# Side-chain swaps in a minibinder against a tetratricopeptide repeat protein

The target is a tetratricopeptide repeat protein from the Bacteroidota/Chlorobiota group.

Target sequence: MSADRLSQLESFYEDDPEDPFTRFALAQEHLKNDDVDEALSFFEELVETDPDYVGTYYHLGKLYERLGRTEEAITTYEQGIEVAREQKDQKNLSELQDAKLKAEGVGFE

Starting binder sequence: SKELEGMTPAERFQEYVKMAGAKYLKILKESPKGSPEAQKAIENLEILLDKVSKNYYTDEELEALIEELKKVVQ

Predicted complex (target, then binder):
């Protein structure tokens, strides 16, 4: 992770700690640094505070899969599918549906 | 008279990044969720952060980036 990128994101966070873009980007930076617990905390908080920030669900679900928490990954993808449908976000909808199918392990192996 | 007087190119770049970021974040906050304006603001924020992620720029590269960011913040 670039020190300049994290430092800039922390500056955005200080200006508005509730902004979902900044919190999402910080979670991804923590993940790049292998700070899994911190990344998980940010993503889980985003689902609670900004459930309509559709970008969260794919990445949180993938993180749950990395952690062997497959049932939580599937539930997370299902939540994201509902949000993407409400927003008519076909790109995120397609990505979340594919991720859910892969996490379920149905016939693709 | 400008508060940026006496700054290095790297310091001026950082200030313009802060200003451009603030502008895009404001657009994102004020735009309807899922709107084209919100999506564009997210894209521009990612581009801005990618520019910051490069670990080294020459002074000439920084000056070119600064001129680009001036168009954003005005």
């Amino acid at each position: 992770m670039s020190a300049d990128r994290l430092s800039q994101l922390e500056s955005f966070y200080e200006d508005d700690p509730e902004d979902p873009f900044t919190r999402f980007a910080l979670a991804q930076e923590h993940l790049k640094n292998d700070d899994v617990d911190e990344a998980l905390s940010f993503f889980e908080e985003l689902v609670e505070t900004d459930p309509d920030y559709v970008g969260t669900y794919y990445h949180l679900g993938k993180l749950y899969e990395r952690l062997g928490r497959t049932e939580e990954a599937i539930t997370t993808y299902e939540q994201g599918i509902e949000v993407a449908r409400e927003q008519k976000d076909q790109k995120n909808l397609s990505e979340l549906q594919d991720a859910k199918l892969k996490a379920e392990g149905v016939g693709f192996e | 008279s400008k508060e940026l007087e006496g700054m290095t190119p790297a310091e001026r770049f950082q200030e313009y990044v802060k200003m451009a970021g603030a502008k895009y974040l404001k657009i994102l906050k004020e735009s309807p969720k899922g709107s084209p304006e919100a999506q564009k603001a997210i894209e521009n924020l990612e581009i801005l952060l990618d520019k910051v992620s490069k670990n080294y720029y020459t002074d000439e590269e920084l000056e070119a980036l600064i001129e680009e960011l001036k168009k954003v913040v005005q």

Every structure and verdict here comes from computation, with no affinity measured.

## Design 1: K29R

Lys29, in the binder's first helix, forms a salt bridge with target Asp16. Swapping it for arginine gives a design that is inferior by the score. The variant cannot be placed reliably on the target, so no contacts explain why a swap that preserves the charge fares worse here. The starting design remains the current lead.

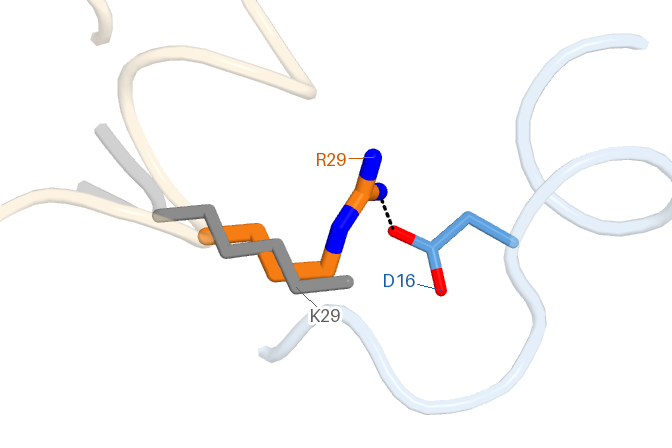
The K29R swap, with the old side chain in gray, the new one in orange and target Asp16 in blue. These views use one predicted model apiece and draw its polar contacts as dashes; the text counts only contacts that most of the models share.

## Design 2: L25R

One turn earlier in the same helix, binder Leu25 rests against target Phe12 and Phe21. Arginine here is predicted to boost binding greatly.

Arg25 keeps the contact with target Phe12, gives up Phe21, lies against Asp19 and forms a salt bridge with Asp15. Elsewhere, binder Lys33, Leu49 and Val52 gain contacts with target Gln87, Phe12 and Gln8, respectively, while binder Leu28 leaves target Phe21. Arginine probably suits this border between aromatic and acidic surfaces because its hydrocarbon stem can cover a ring while its charged tip reaches a carboxylate. L25R is carried forward in the current lead.

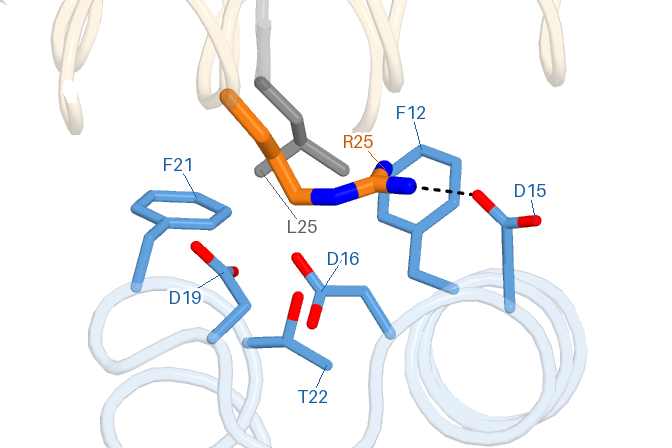
L25R among target Phe12, Asp15, Asp16, Asp19 and Phe21.

## Design 3: K29E/V52I

This design reverses the charge of binder Lys29, the partner of target Asp16, and enlarges binder Val52, which touches target Gln8 from the second helix. The pair is predicted to be severely damaging, and no dependable binding mode emerges. Glutamate may repel the aspartate and isoleucine may crowd its site, but the two effects cannot be separated.

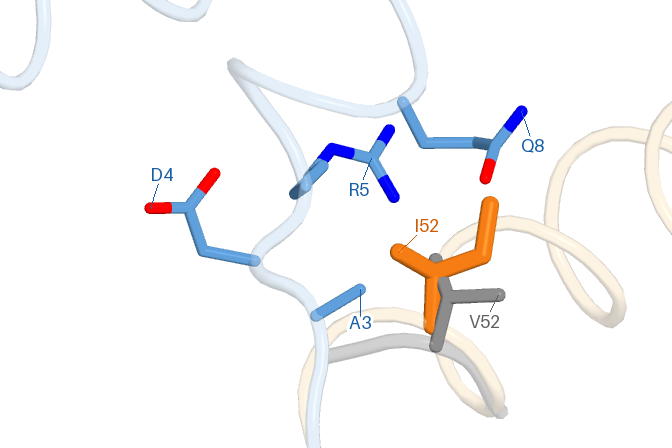
V52I overlaid on the earlier design's pose, near target Asp4, Arg5 and Gln8.

## Design 4: V52W

Binder Val52 now changes alone, placing tryptophan where valine meets target Gln8. By the score, the result is far inferior to the current lead.

The binder shifts, and Trp52 settles against target Arg5 and Leu9. Binder Val17 and Leu49 both lose target Gln8, and binder Ile42 loses target Phe21. The indole ring seems too large for the original arrangement, so its new contacts come at the expense of others across the interface.

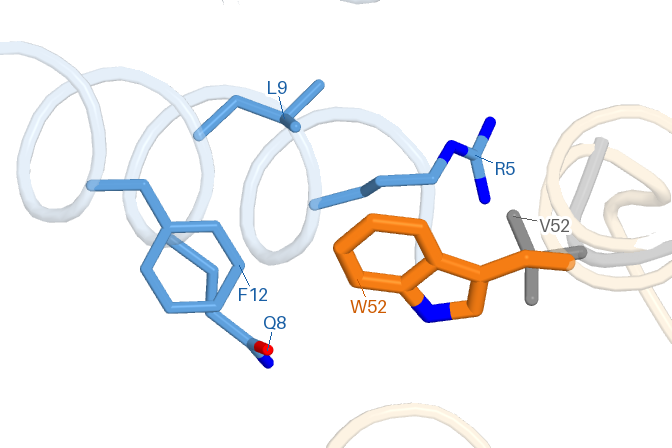
V52W with target Arg5, Gln8, Leu9 and Phe12, the old binder superimposed on the new pose.

## Design 5: R25Y/Y57W

Binder Arg25, which touches target Phe12 and Asp19 and pairs with Asp15, becomes tyrosine. Binder Tyr57, a loop residue with no consistent partner on the target, becomes tryptophan. Together the swaps are predicted to diminish binding sharply. The geometry of the complex is uncertain. Removing a positive charge beside the target's aspartates is a plausible cause, though the loop swap may contribute.

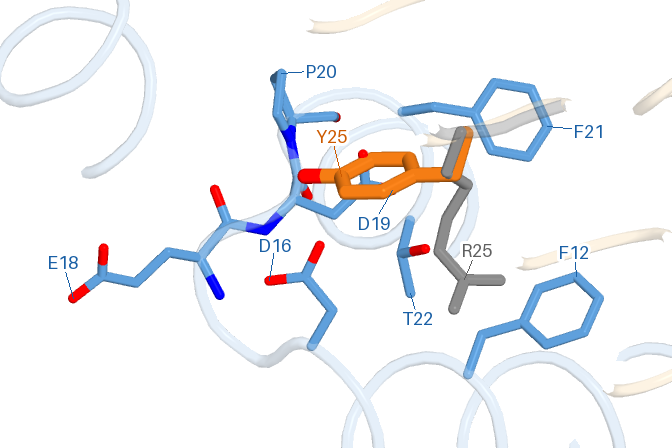
R25Y overlaid on the earlier design's pose, with target Phe12, Asp16, Asp19 and Phe21.

## Design 6: N55Y

Asn55, in the loop after the binder's second helix, only grazes target Met1 and Ser2. A tyrosine in its place is predicted to be highly damaging. The modelled complex is too uncertain to inspect, and the faint original contacts do not account for so large an effect.

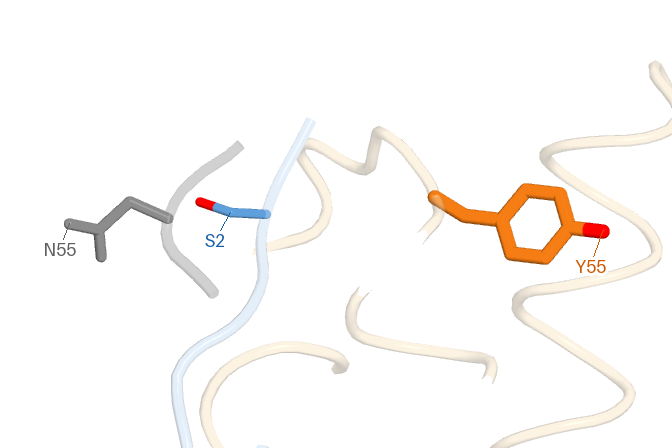
N55Y beside target Ser2, with the variant placed on the earlier design's pose.

## Design 7: L45Y

Leu45 projects from the binder's second helix onto target Phe21. With tyrosine there, the design is far inferior by the score.

Tyr45 touches target Phe12 and Phe21 and forms a hydrogen bond with Thr22. Binder Leu28 gains target Phe21 and binder Leu48 gains target Phe12, but binder Leu49 and Lys33 lose target Phe21 and Gln87, respectively. The larger ring may disturb how its neighbors fit, a cost that an added hydrogen bond need not repay.

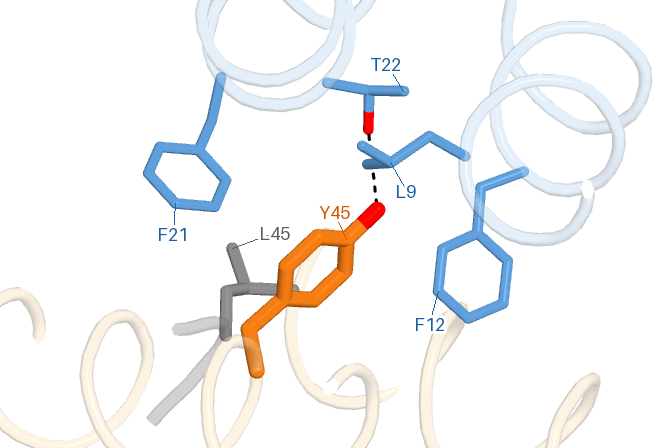
L45Y with target Leu9, Phe12, Phe21 and Thr22.

## Design 8: L45F

Binder Leu45, against target Phe21, next becomes phenylalanine, a ring without tyrosine's hydroxyl. This swap is predicted to diminish binding, though less than tyrosine does.

Phe45 reaches target Leu9, Phe12 and Phe21, and binder Leu28 and Lys29 pick up target Phe21 and Asp19, respectively. However, binder Arg25 loses its salt bridge with target Asp15 and its contact with Asp19, and binder Lys33 no longer rests on target Asp52. Again, an aromatic ring appears to gain local packing by unsettling other contacts. The current lead keeps its leucine.

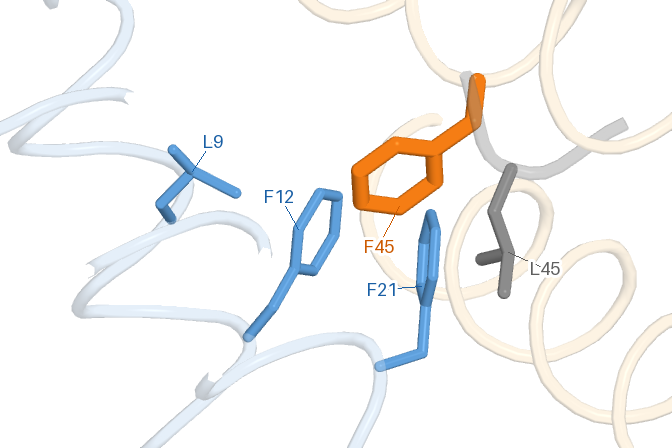
L45F with target Leu9, Phe12 and Phe21.

## Design 9: D50K/V52Q

Two residues of the binder's second helix change: Asp50, which forms a salt bridge with target Arg5, and Val52, which sits against target Gln8. The design is far inferior by the score and has no well-defined position on the target. Lysine would put a positive charge near the target's arginine, and glutamine may be too long for its site. Either could be responsible.

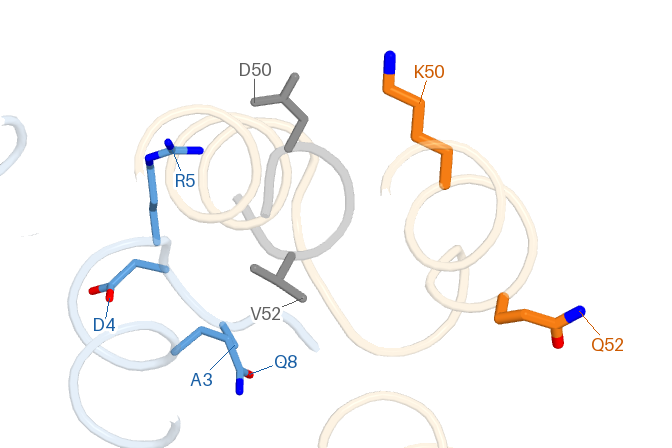
D50K/V52Q overlaid on the earlier design's pose, near target Asp4, Arg5 and Gln8.

## Design 10: L45I

Isoleucine preserves the size and hydrophobicity of binder Leu45, next to target Phe21, but moves the branch point closer to the backbone. The swap is predicted to be strongly damaging.

Ile45 still touches target Phe21, and binder Leu28 joins it, but binder Glu46 and Leu49 both lose that ring. Binder Arg25 also loses target Asp19. Since the volume is unchanged, side-chain shape probably matters at this position.

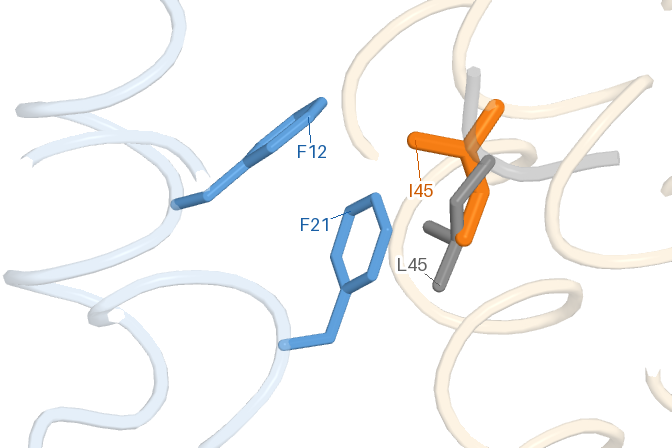
L45I beside target Phe12 and Phe21.

## Design 11: E46I

Glu46, in the binder's second helix, both pairs with target Arg5 and lies against target Phe21. Replacing it with isoleucine is predicted to diminish binding greatly.

Ile46 only brushes the ring and cannot form a salt bridge. Farther away, binder Lys29 loses its bridge to target Asp16, and binder Lys33 loses target Gln87. Glutamate likely does two jobs here, packing with its methylene groups and pairing through its carboxylate, and isoleucine does neither well.

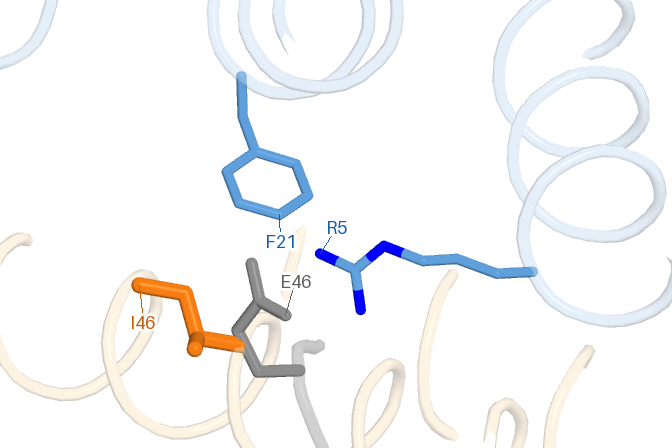
E46I with target Arg5 and Phe21.

## Design 12: V17E/L45V

In the current lead, Val17 of the first helix contacts target Gln8 and Phe12, while binder Leu45 contacts target Phe21. Changing them to glutamate and valine yields a design far inferior by the score. No trustworthy arrangement is available to show why. A charge beside an aromatic ring and a shortened side chain at position 45 could each weaken the hydrophobic contact.

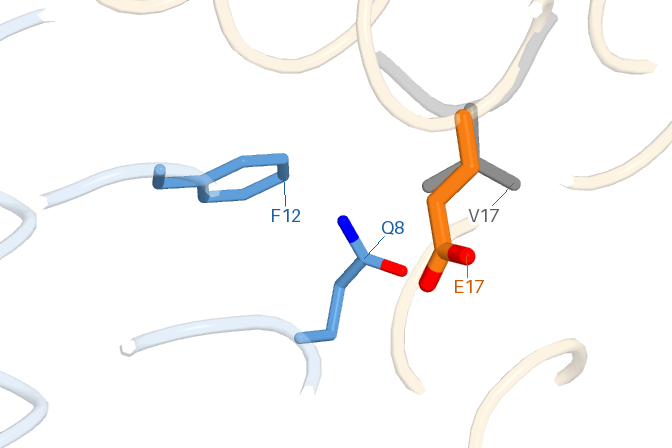
V17E placed on the earlier design's pose, beside target Gln8 and Phe12.

## Design 13: Y56N

Binder Tyr56 lies in a loop and makes no lasting contact with the target. Asparagine is predicted to be tolerated, leaving the design about level with the current lead. Asn56 finds no stable partner either, which is probably why the change matters little. The swap is not kept.

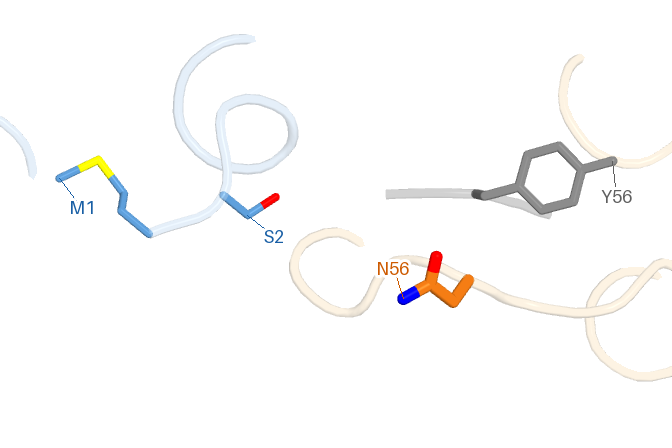
Y56N with target Met1 and Ser2.

## Design 14: A22R/K29R

Two arginines enter the binder's first helix. One replaces Ala22, which scarcely reaches target Asp15, and the other replaces Lys29, which pairs with target Asp16. The combination is predicted to be advantageous.

Arg22 lies along target Asp15 and forms a salt bridge with it. Arg29 keeps the bridge to target Asp16, and binder Arg25 gains one to the same residue. Arginines on successive helical turns now face the target's acidic stretch, a likely source of the gain. K29R alone is inferior by the score in the starting sequence, but that sequence lacks Arg25, so neither swap can take sole credit here. The current lead becomes A22R/L25R/K29R.

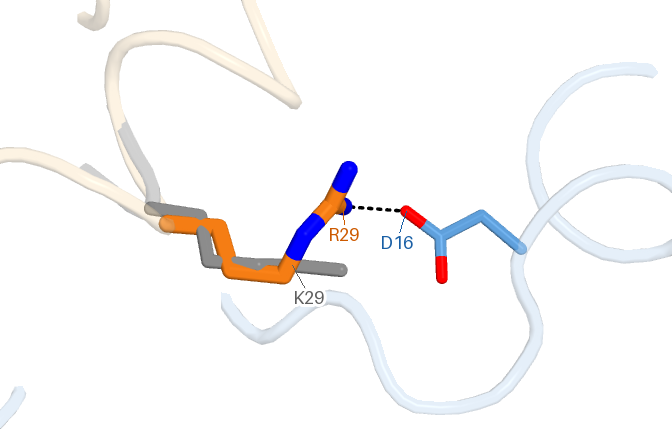
The K29R swap of this pair, beside target Asp16.

## Design 15: I42Y

Ile42, in the binder's second helix, touches target Phe21 and Tyr53 in the current lead. With tyrosine in its place, the design is roughly equal by the score.

Tyr42 retains only target Phe21. Binder Arg25 gains a salt bridge with target Asp19, and both it and binder Leu28 reach target Phe21. Meanwhile, binder Glu46 leaves that ring and binder Lys33 loses its packing against target Asp52. Gains and losses appear to cancel, and the current lead retains Ile42.

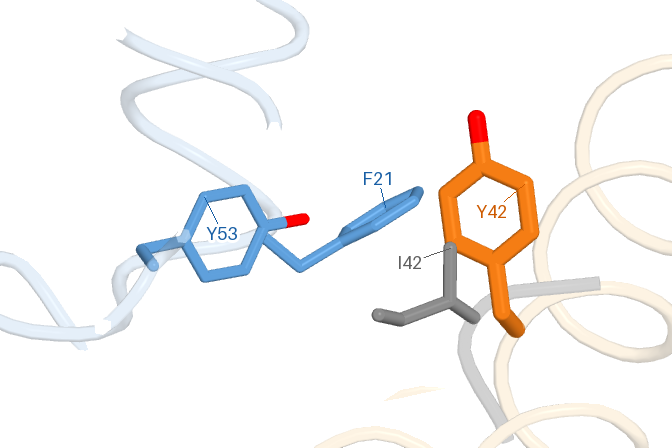
I42Y with target Phe21 and Tyr53.

## Design 16: L28D

Leu28, in the binder's first helix, makes only glancing contact with target Asp19, Phe21 and Tyr53. Aspartate here is predicted to be tolerated, with no clear change in binding. Asp28 brings its negative charge close to target Asp19, but binder Arg29 forms a new salt bridge with that same target residue, which may offset the repulsion. The swap is not carried forward.

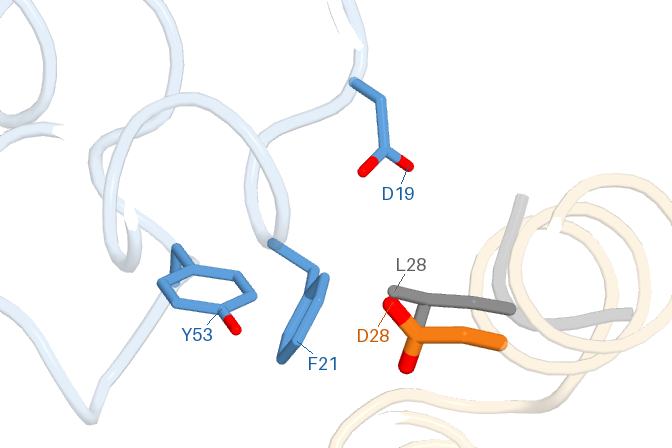
L28D near target Asp19, Phe21 and Tyr53.

## Design 17: L45A

Alanine trims binder Leu45, the neighbor of target Phe21, to a methyl group. Binding is predicted to diminish steeply. Ala45 still touches the ring, so the pattern of contacts does not explain the drop. A methyl group probably covers much less of the aromatic surface than leucine does.

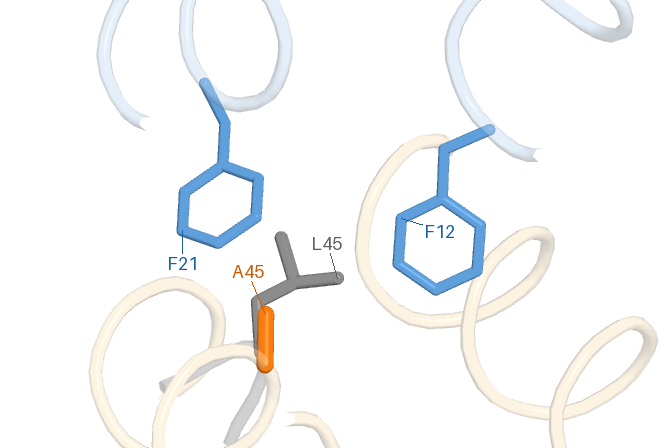
L45A beside target Phe12 and Phe21.

## Design 18: R25H/I42W

Histidine replaces binder Arg25, which rests on target Phe12 and Asp19 and bridges to Asp15 and Asp16. Tryptophan replaces binder Ile42, which meets target Phe21 and Tyr53. The pair is predicted to be very damaging, and the binder's placement is unresolved. Histidine, shorter and mostly neutral, is unlikely to sustain arginine's salt bridges, although the bulk of tryptophan could also be at fault.

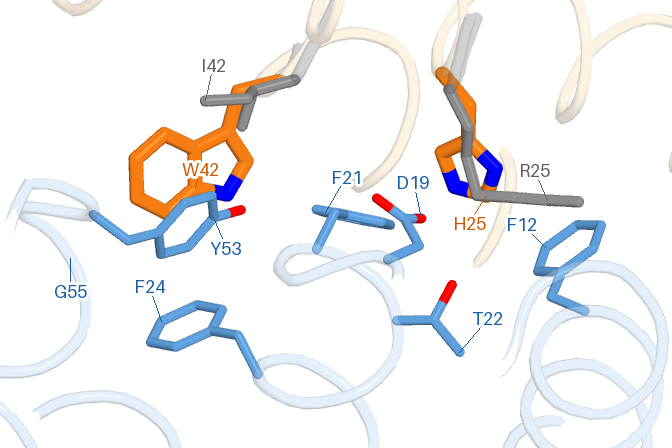
R25H/I42W with target Phe12, Asp19, Phe21 and Tyr53.

## Design 19: V52A

Binder Val52, against target Gln8, is shortened to alanine. By the score, this design is superior to the current lead.

Ala52 still touches target Gln8 and adds a backbone hydrogen bond to it. Binder Ser53 gains contact with target Arg5, while binder Val17 and Leu49 release target Gln8. The smaller side chain may let this end of the helix sit closer to the target, which would also fit the poor result with tryptophan. The swap is kept.

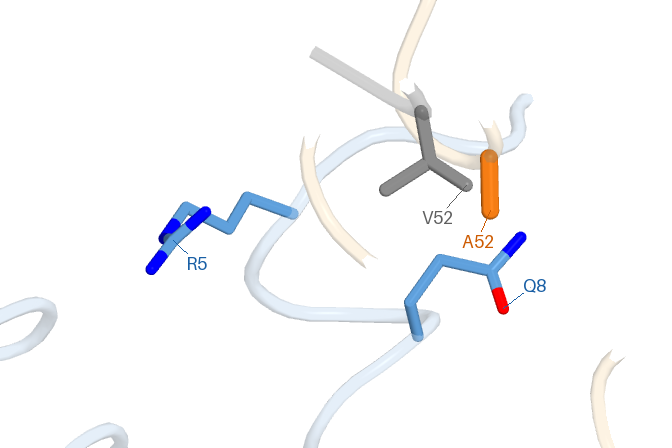
V52A with target Arg5 and Gln8.

## What the target wants from a binder

The best design overall is A22R/L25R/K29R/V52A. It is far superior to the start by the score, and its interface is predicted with confidence.

Final binder sequence: SKELEGMTPAERFQEYVKMAGRKYRKILRESPKGSPEAQKAIENLEILLDKASKNYYTDEELEALIEELKKVVQ

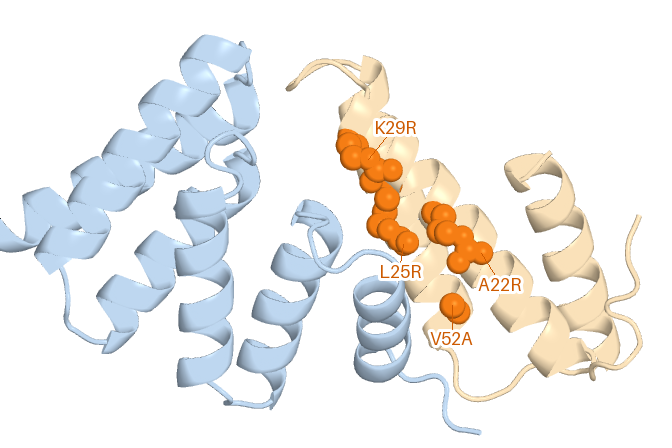
The whole final complex, with the target in pale blue, the binder in pale orange and the A22R/L25R/K29R/V52A side chains as orange spheres.

The predictions favor closely fitted aliphatic side chains over target Phe12 and Phe21, supplied by binder Val17, Ile42, Leu45 and Leu49. Position 45 prefers leucine to every alternative tried, whether larger, smaller or differently branched. Position 42 is more forgiving and accepts tyrosine.

Around this patch, they favor complementary charges. Arginines at binder positions 22, 25 and 29 meet target Asp15 and Asp16, and the largest predicted gain comes at position 25, where one side chain serves both aromatic and acidic neighbors. Binder position 46 is well served by glutamate, which pairs with target Arg5 while touching Phe21.

Near target Gln8, a small residue is favored at binder position 52. Binder Gln14 also forms a hydrogen bond with that glutamine, binder Ser53 rests on target Arg5, and binder Lys33 reaches from its loop to target Asp52 and Gln87.

The predictions argue against bulk at binder position 52, tyrosine at 55, and giving up Leu45 or Glu46. Replacing Arg25, reversing the charge at 29 or 50, and adding a charge at 17 also look unfavorable, although these appear only in paired swaps. New contacts at a swapped residue are a poor guide by themselves, since several designs gain them while losing others and scoring lower.